# Antibody mutations at a helical site on a Megamonas protein

A tyrosine projected from a helix at the centre of the site, surrounded by acidic and basic side chains. The target was phosphoribosylglycinamide formyltransferase from Megamonas, possibly a single domain of it, and the binder was an antibody Fv. All structures and binding outcomes here were computed, and none was measured.

Target sequence: MESVKDIKKVIIDICYQEGITRRDLIAVYNKKYNKNLLEQTFTKTLSNNNIKFNMLVDLLDSIGYTIDIRKKL

Starting Fv: VH: EVQLVQSGAEVKKPGESLKISCKGSGYTLTQYSIGWVRQMPGKGLEWMGFINPEKSRTNYAPSFQGQVTISADKSISTAYLQWSSLKASDTAMYYCARLFLFSDDENQRSWGQGTLVTVSS VL: DIQMTQSPSSLSASVGDRVTITCRASQSIVDDVAWYQQKPGKAPKLLIYAADILVSGVPSRFSGSGSGTDFTLTISSLQPEDFATYYCQQVYSRPKTFGQGTKVEIK

Co-folded model of the target and the binder:
């Protein structure tokens, strides 16, 4: 993740890389974590930069991604 | 500088096979999905499909399913678009494009230069 | 498949004009719209994604708006280098689809 301030861009880029839509990501997340996240809610959350870190971790985990925290060089 | 370099223009006859290439320069292609876009002469852009080389996953737009093969060779950072039997209607410009935008301000250069394919008797 | 209908198909404008190009989706795509610029003989260039997010390095005279089915690309003050064809693209569902394009000619 190159910029925390641009989480919407990061999510869109990962979806492009995986060949999935944001709808697909939501579906996989909902199934894995037994959630009922709606498309419009998710879109609003991203656009408002309101995603909680634990939710981001779970979304990324659902498609095989992890977050690495490293000290700057 | 990240670049996608496509193979040169092709002139073919109907029924011939063809494989065109898209090679990543200055980075490892296996980190990025590559999409293919067709533009017939004087027409707009058409999404054909993509490959995720890392996962060996492809996806085709329905009108291109079974009409072309999208593939990649990770060892040489190259993606391919292939026809087993060309038709005159395959005459077009074909672009490859990197789909992943993690690296920042210069992703404007994420498209290849295009390969013109001409299929005529 | 989701159809994207652009209008107008072409326009002529003077340097300094405000230019508006619209794109209508055949169903709601929320904000999953990208806008591309293509100059003659060149590959397309991404300008805007997610309906209104400007790609870094793209001039601020370009802006996008819309949600649901109706989307707009605006050039606030047309420059000579903006002569091009513009495409919208939906990335809401597969297959991704482009609009038919809008050719912008400078008077």
């Amino acid at each position: 993740m190159e910029s925390v301030k641009d989480i919407k861009k990061v999510i869109i880029d990962i979806c492009y890389q995986e060949g999935i839509t944001r709808r697909d990501l939501i579906a996989v997340y909902n199934k894995k974590y037994n959630k009922n996240l709606l498309e419009q809610t998710f879109t609003k959350t991203l656009s408002n930069n309101n995603i909680k870190f634990n939710m981001l971790v779970d979304l990324l985990d659902s498609i095989g991604y992890t977050i690495d925290i490293r000290k700057k060089l | 500088e990240v670049q996608l370099v496509q193979s040169g223009a092709e002139v073919k006859k109907p029924g011939e096979s063809l494989k065109i290439s898209c090679k990543g320069s200055g980075y490892t292609l296996t980190q990025y999905s590559i999409g293919w876009v067709r533009q017939m002469p004087g027409k707009g852009l058409e999404w054909m499909g993509f490959i995720n080389p890392e996962k060996s996953r492809t996806n085709y737009a329905p009108s291109f399913q079974g009409q072309v093969t999208i593939s990649a060779d990770k060892s040489i950072s190259t993606a391919y678009l292939q026809w087993s039997s060309l038709k005159a209607s395959d005459t077009a410009m074909y672009y490859c494009a990197r789909l992943f935008l993690f690296s920042d301000d210069e992703n404007q250069r994420s498209w290849g230069q295009g390969t013109l394919v001409t299929v005529s008797s | 498949d989701i159809q994207m209908t652009q209008s107008p198909s072409s326009l002529s404008a003077s340097v300094g004009d405000r230019v508006t190009i619209t794109c209508r989706a055949s169903q709601s795509i929320v904000d999953d719209v990208a806008w591309y610029q293509q100059k003659p003989g060149k590959a397309p260039k991404l300008l805007i994604y997610a309906a209104d997010i400007l790609v870094s390095g793209v001039p601020s005279r370009f802006s996008g708006s819309g949600s649901g089915t109706d989307f707009t690309l605006t050039i606030s003050s047309l420059q000579p280098e903006d002569f091009a064809t513009y495409y919208c693209q939906q990335v809401y569902s597969r297959p991704k689809t482009f609009g038919q394009g809008t050719k912008v000619e400078i008077k």

Heavy- and light-chain residues carry the prefixes H: and L:, and unprefixed residues belong to the target. Numbering is sequential along each chain and follows no antibody scheme. Each candidate was made from and compared with the template, the best design up to that point.

## The central helix and its flanks

With H: phenylalanine 100 mutated to isoleucine in CDR-H3, the complex was predicted to be about as stable as before. The ring had rested against Asp13, whereas isoleucine only grazed Tyr16 and Gln17. The ring therefore seemed dispensable, and the template was unchanged.

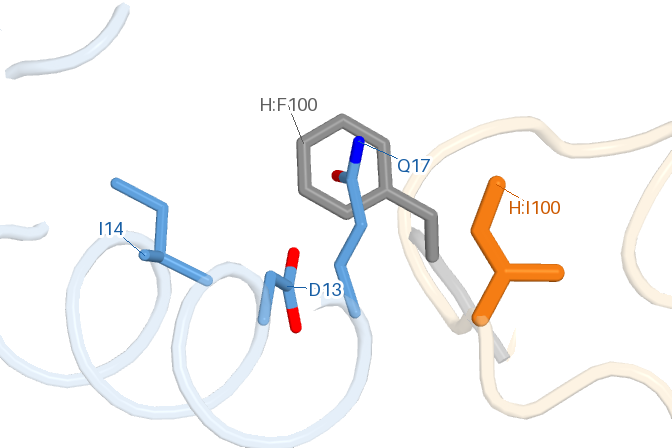
H: phenylalanine 100 to isoleucine near Asp13, Ile14 and Gln17, with the old side chain gray, the new one orange and target residues blue. Each close-up shows one of several predicted models, with close polar atoms joined by dashes; the text goes by what most predictions agree on, which may be fewer bonds.

The next candidate combined H: asparagine 52 to tyrosine (CDR-H2) with L: isoleucine 53 to glutamate (CDR-L2), and its modelled binding was on par with the template's. H:Tyr52 lay against Gln17, which asparagine had only brushed. L:Glu53 gave up the packing against Lys8 and sat near the like-charged Asp6. Gain and loss may have cancelled, and neither mutation was kept.

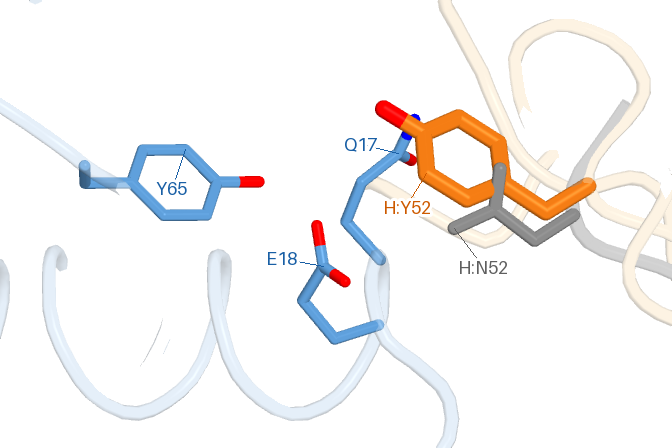
H: asparagine 52 to tyrosine, with Gln17, Glu18 and Tyr65.

Under L: aspartate 32 to tryptophan in CDR-L1, predicted affinity moved downward. Aspartate had formed a salt bridge with Arg22, which a bulky, neutral indole cannot replace. The candidate could not be placed reliably on the target, so this explanation remained an inference.

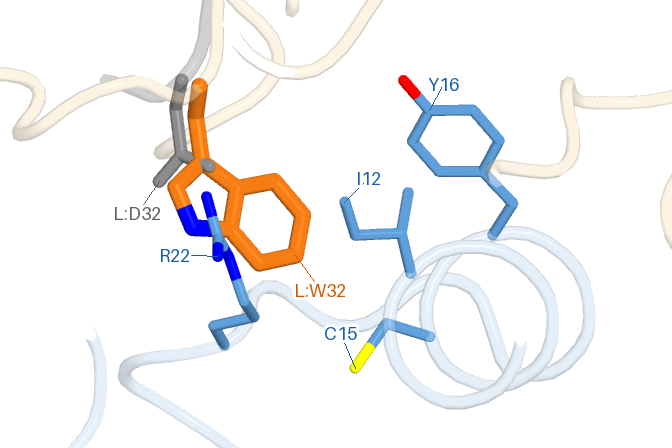
L: aspartate 32 to tryptophan, overlaid on the earlier design's pose, with Ile12, Cys15, Tyr16 and Arg22.

When the binder acquired H: arginine 57 to tryptophan (CDR-H2), H: phenylalanine 100 to isoleucine, H: leucine 101 to aspartate (CDR-H3) and L: arginine 94 to tyrosine (CDR-L3), computed stability stayed about the same. H:Trp57 traded a salt bridge and hydrogen bond with Glu18 for packing against Ile20. L:Tyr94 lost the bond to the Gly19 backbone, leaned on Thr21 and replaced the Asp24 salt bridge with a hydrogen bond. H:Ile100 met Tyr16, while H:Asp101 made no lasting contact where leucine had made little. New packing may have offset the lost charge pairs, and the template stood.

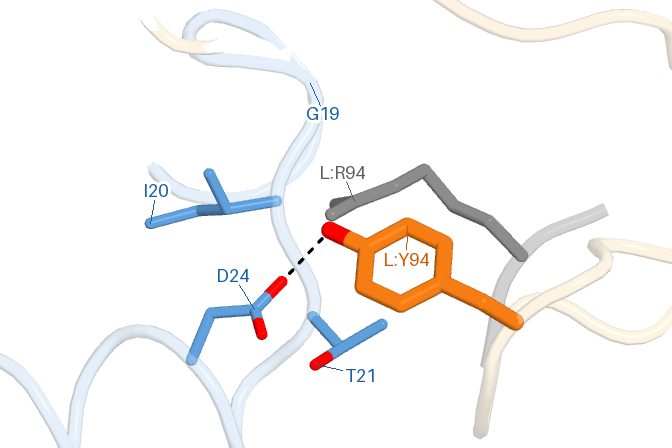
L: arginine 94 to tyrosine, with Gly19, Ile20, Thr21 and Asp24.

For the candidate carrying H: phenylalanine 102 to leucine (CDR-H3) and L: valine 30 to leucine (CDR-L1), predicted binding was far stronger than the template's. H:Leu102 kept the backbone hydrogen bond to Asp13 and shifted its packing from Asp13 and Ile14 to Lys9, Val10 and Asp13. L:Leu30 reached Glu39 and Gln40, where valine had met Thr43. Flexible aliphatic chains may have fitted these helical surfaces better, although neither mutation could be credited alone. This candidate became the template.

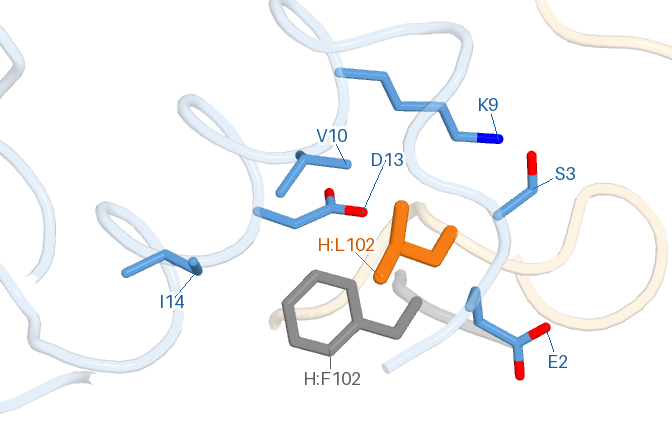
H: phenylalanine 102 to leucine, with Glu2, Ser3, Lys9, Val10, Asp13 and Ile14.

Under H: leucine 99 to proline and H: aspartate 104 to serine (both CDR-H3), L: leucine 30 to phenylalanine and L: tyrosine 92 to glutamine (CDR-L3), modelled affinity fell steeply. H:Ser104 lost the salt bridge that aspartate made with Lys9 in this template. L:Gln92 held Arg23 but lost the tyrosine's packing and hydrogen bond with Glu39. H:Pro99 still touched Tyr16 and added Gln17, and L:Phe30 added Thr43. The lost polar contacts or a proline-constrained loop could have been responsible, and the set was discarded.

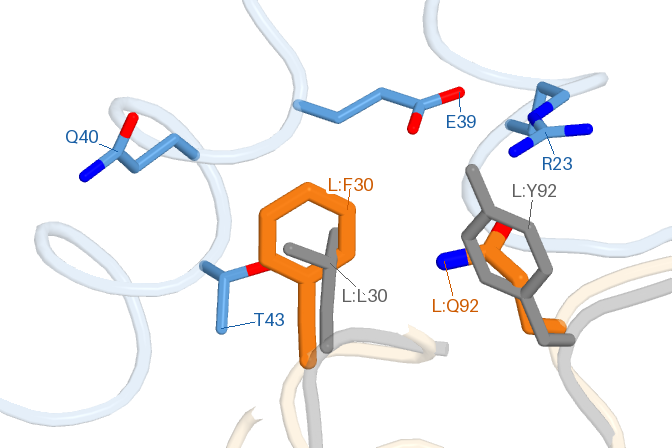
L: tyrosine 92 to glutamine and L: leucine 30 to phenylalanine, with Arg23, Glu39, Gln40 and Thr43.

## Around Glu18, Thr43 and Asp13

With H: lysine 55 mutated to arginine in CDR-H2, the complex was predicted to be more stable. Arginine preserved the salt bridge with Glu18 and added a hydrogen bond to the Ile63 backbone, probably because its broad guanidinium group can serve several acceptors. Elsewhere, H:Leu101 gained contact with Ile12 and H:Leu102 lost its backbone bond to Asp13. The mutation was carried into the template.

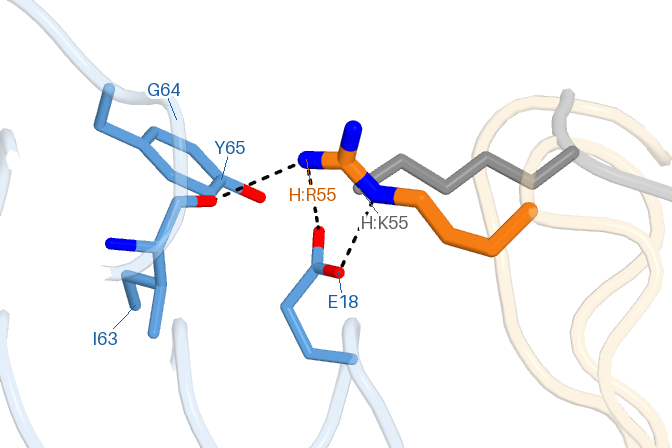
H: lysine 55 to arginine, with Glu18, Ile63, Gly64 and Tyr65.

The candidate with L: leucine 30 to tyrosine had weaker computed binding than the template. Both side chains lay against Glu39, Gln40 and Thr43, so the local contacts did not explain the result, although L:Ile53 lost touch with Lys8. Leucine stayed in the template.

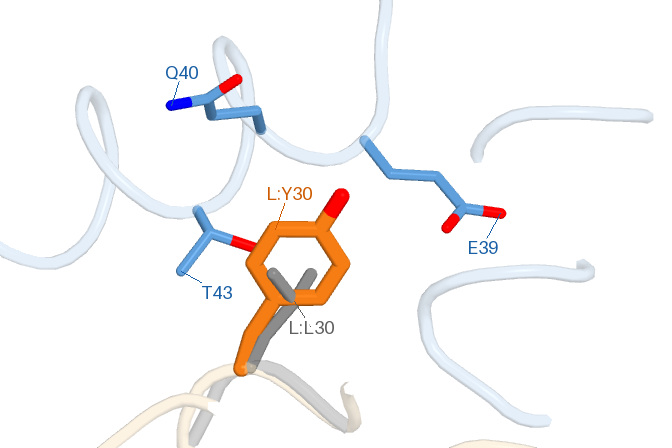
L: leucine 30 to tyrosine, with Glu39, Gln40 and Thr43.

Under H: leucine 101 to serine, predicted affinity declined. Leucine now covered Ile12, Asp13 and Tyr16 and made a backbone hydrogen bond to Asp13, whereas serine merely skimmed Lys9 and Asp13. Lost nonpolar burial was the likely cost, so leucine was retained. Aspartate had been tolerated here earlier, but among other mutations and in a template whose leucine was scarcely engaged.

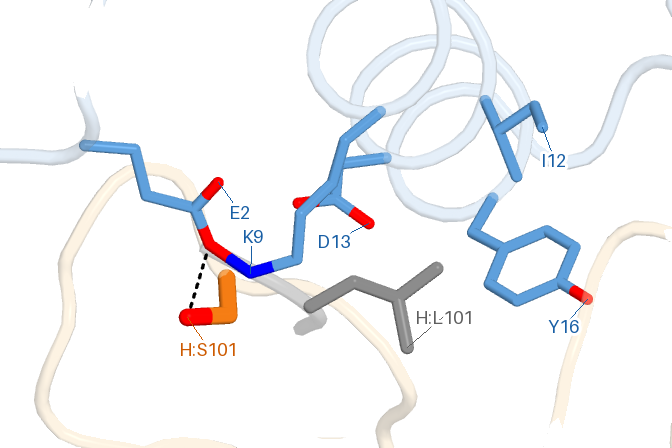
H: leucine 101 to serine, with Glu2, Lys9, Ile12, Asp13 and Tyr16.

Given H: tyrosine 32 to phenylalanine and H: serine 33 to alanine in CDR-H1, the modelled complex was about as stable as before. H:Phe32 settled closer against Gln17. H:Ala33 lost the hydroxyl's bond to the Gln17 backbone, but packed against that residue and still bonded to it through its own main chain. The hydroxyls appeared replaceable, and the template was unchanged.

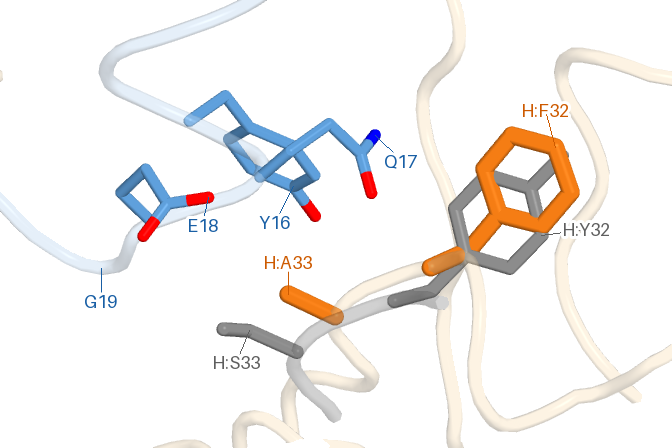
H: serine 33 to alanine and H: tyrosine 32 to phenylalanine, with Tyr16, Gln17, Glu18 and Gly19.

## The charged patches and the Tyr16 face

For the candidate with H: phenylalanine 50 to tyrosine (CDR-H2), H: asparagine 52 to arginine, L: tyrosine 49 to lysine (framework) and L: serine 93 to lysine (CDR-L3), predicted binding was far weaker. H:Arg52 exchanged a bond to the Glu18 backbone for a salt bridge, and H:Tyr50 drew back from Gly19. L:Lys49 paired with Asp13 but put positive charge beside Lys9, against which tyrosine had packed. L:Lys93 likewise faced Arg23, formerly serine's hydrogen-bond partner. H:Leu101 also lost much of its hold. Repulsion plausibly outweighed the new salt bridges, and nothing was kept.

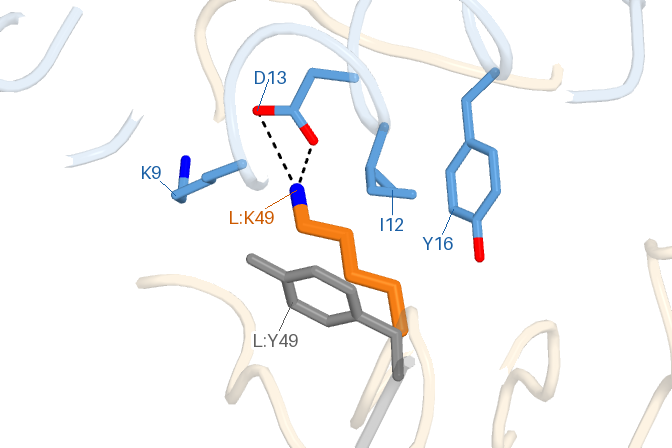
L: tyrosine 49 to lysine, with Lys9, Ile12, Asp13 and Tyr16.

Under H: arginine 57 to glutamine, computed affinity dropped, and arginine was retained. It had bound both the carboxylate and the backbone of Glu18, which the shorter, neutral glutamine hardly reached. Unlike the earlier tryptophan, glutamine offered no packing against Ile20 that might have compensated.

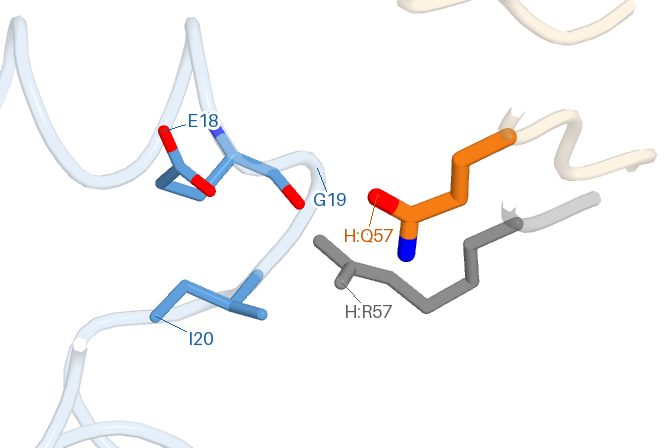
H: arginine 57 to glutamine, with Glu18, Gly19 and Ile20.

With L: alanine 50 mutated to phenylalanine in CDR-L2, the complex was predicted to be much less stable. Alanine had sat just within reach of Lys8 and Ile12, perhaps leaving no room for a ring. No dependable pose emerged to confirm such crowding, and the template stood.

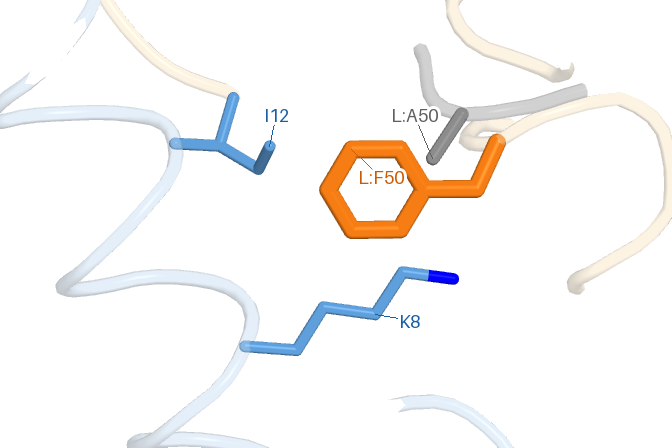
L: alanine 50 to phenylalanine, with Lys8 and Ile12.

The candidate with L: aspartate 31 to glutamate in CDR-L1 had far weaker modelled binding than the template and was set aside. The salt bridges with Lys8 and Arg22 persisted, so charge did not explain the decline. The extra methylene may have displaced the binder, since H:Leu101 left Ile12 and L:Leu30 left Gln40.

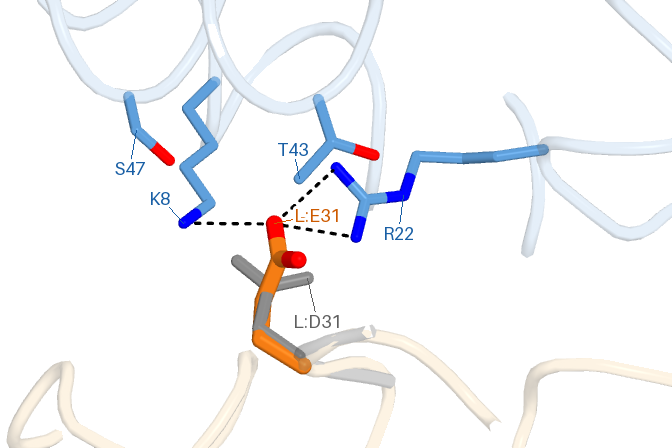
L: aspartate 31 to glutamate, with Lys8, Arg22, Thr43 and Ser47.

Under H: tyrosine 32 to phenylalanine, H: serine 56 to aspartate (CDR-H2), H: leucine 99 to phenylalanine and L: leucine 30 to tyrosine, predicted affinity moved upward. H:Phe99 took over leucine's contact with Tyr16, possibly adding aromatic packing, and L:Val91 regained contact with that ring. H:Phe32 and H:Asp56 had no persistent partners, and L:Tyr30 kept leucine's neighbours. Because L:Tyr30 had been unfavorable alone, the gain probably came from the other mutations or their combination. All were carried forward.

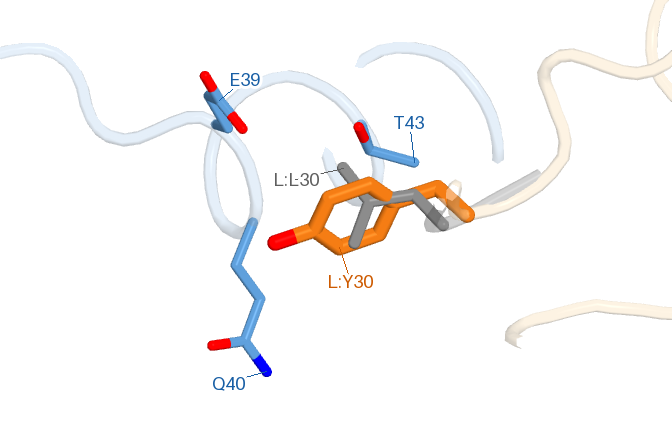
L: leucine 30 to tyrosine, with Glu39, Gln40 and Thr43.

## Requirements of the site

That candidate was the best overall, with a confidently modelled interface and far stronger predicted binding than the starting Fv.

Final Fv: VH: EVQLVQSGAEVKKPGESLKISCKGSGYTLTQFSIGWVRQMPGKGLEWMGFINPERDRTNYAPSFQGQVTISADKSISTAYLQWSSLKASDTAMYYCARFFLLSDDENQRSWGQGTLVTVSS VL: DIQMTQSPSSLSASVGDRVTITCRASQSIYDDVAWYQQKPGKAPKLLIYAADILVSGVPSRFSGSGSGTDFTLTISSLQPEDFATYYCQQVYSRPKTFGQGTKVEIK

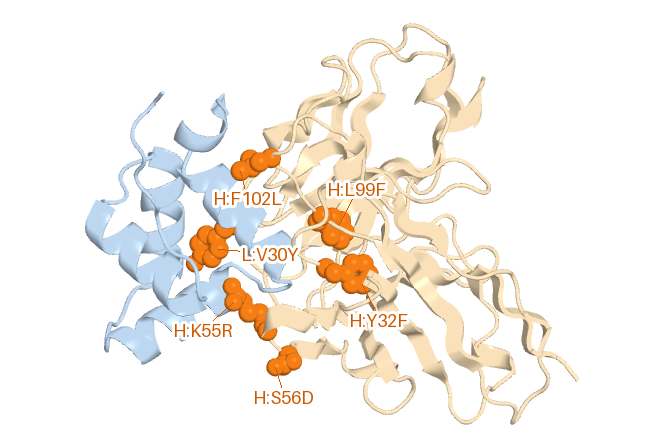
The final complex, with the target pale blue, the binder pale orange and side chains that differ from the start as orange spheres.

The predictions favored nonpolar cover for the helix from Lys9 to Tyr16, supplied by H:Leu101, H:Leu102 and H:Phe99, though only H:Leu101 was tested alone. They favored arginines at H:55 and H:57 around Glu18, and aspartates at L:31 and L:32 facing the basic patch of Lys8 and Arg22. L:Tyr92 against Arg23 and Glu39, and L:Arg94 against Asp24, completed the modelled interface. H:32, H:33 and H:100 tolerated conservative changes, while the preference at L:30 remained unsettled.

The predictions argued against bulky rings at L:32 and L:50, a longer acid at L:31, serine at H:101 and glutamine at H:57. Less certainly, they also disfavored positive charge beside Lys9 or Arg23.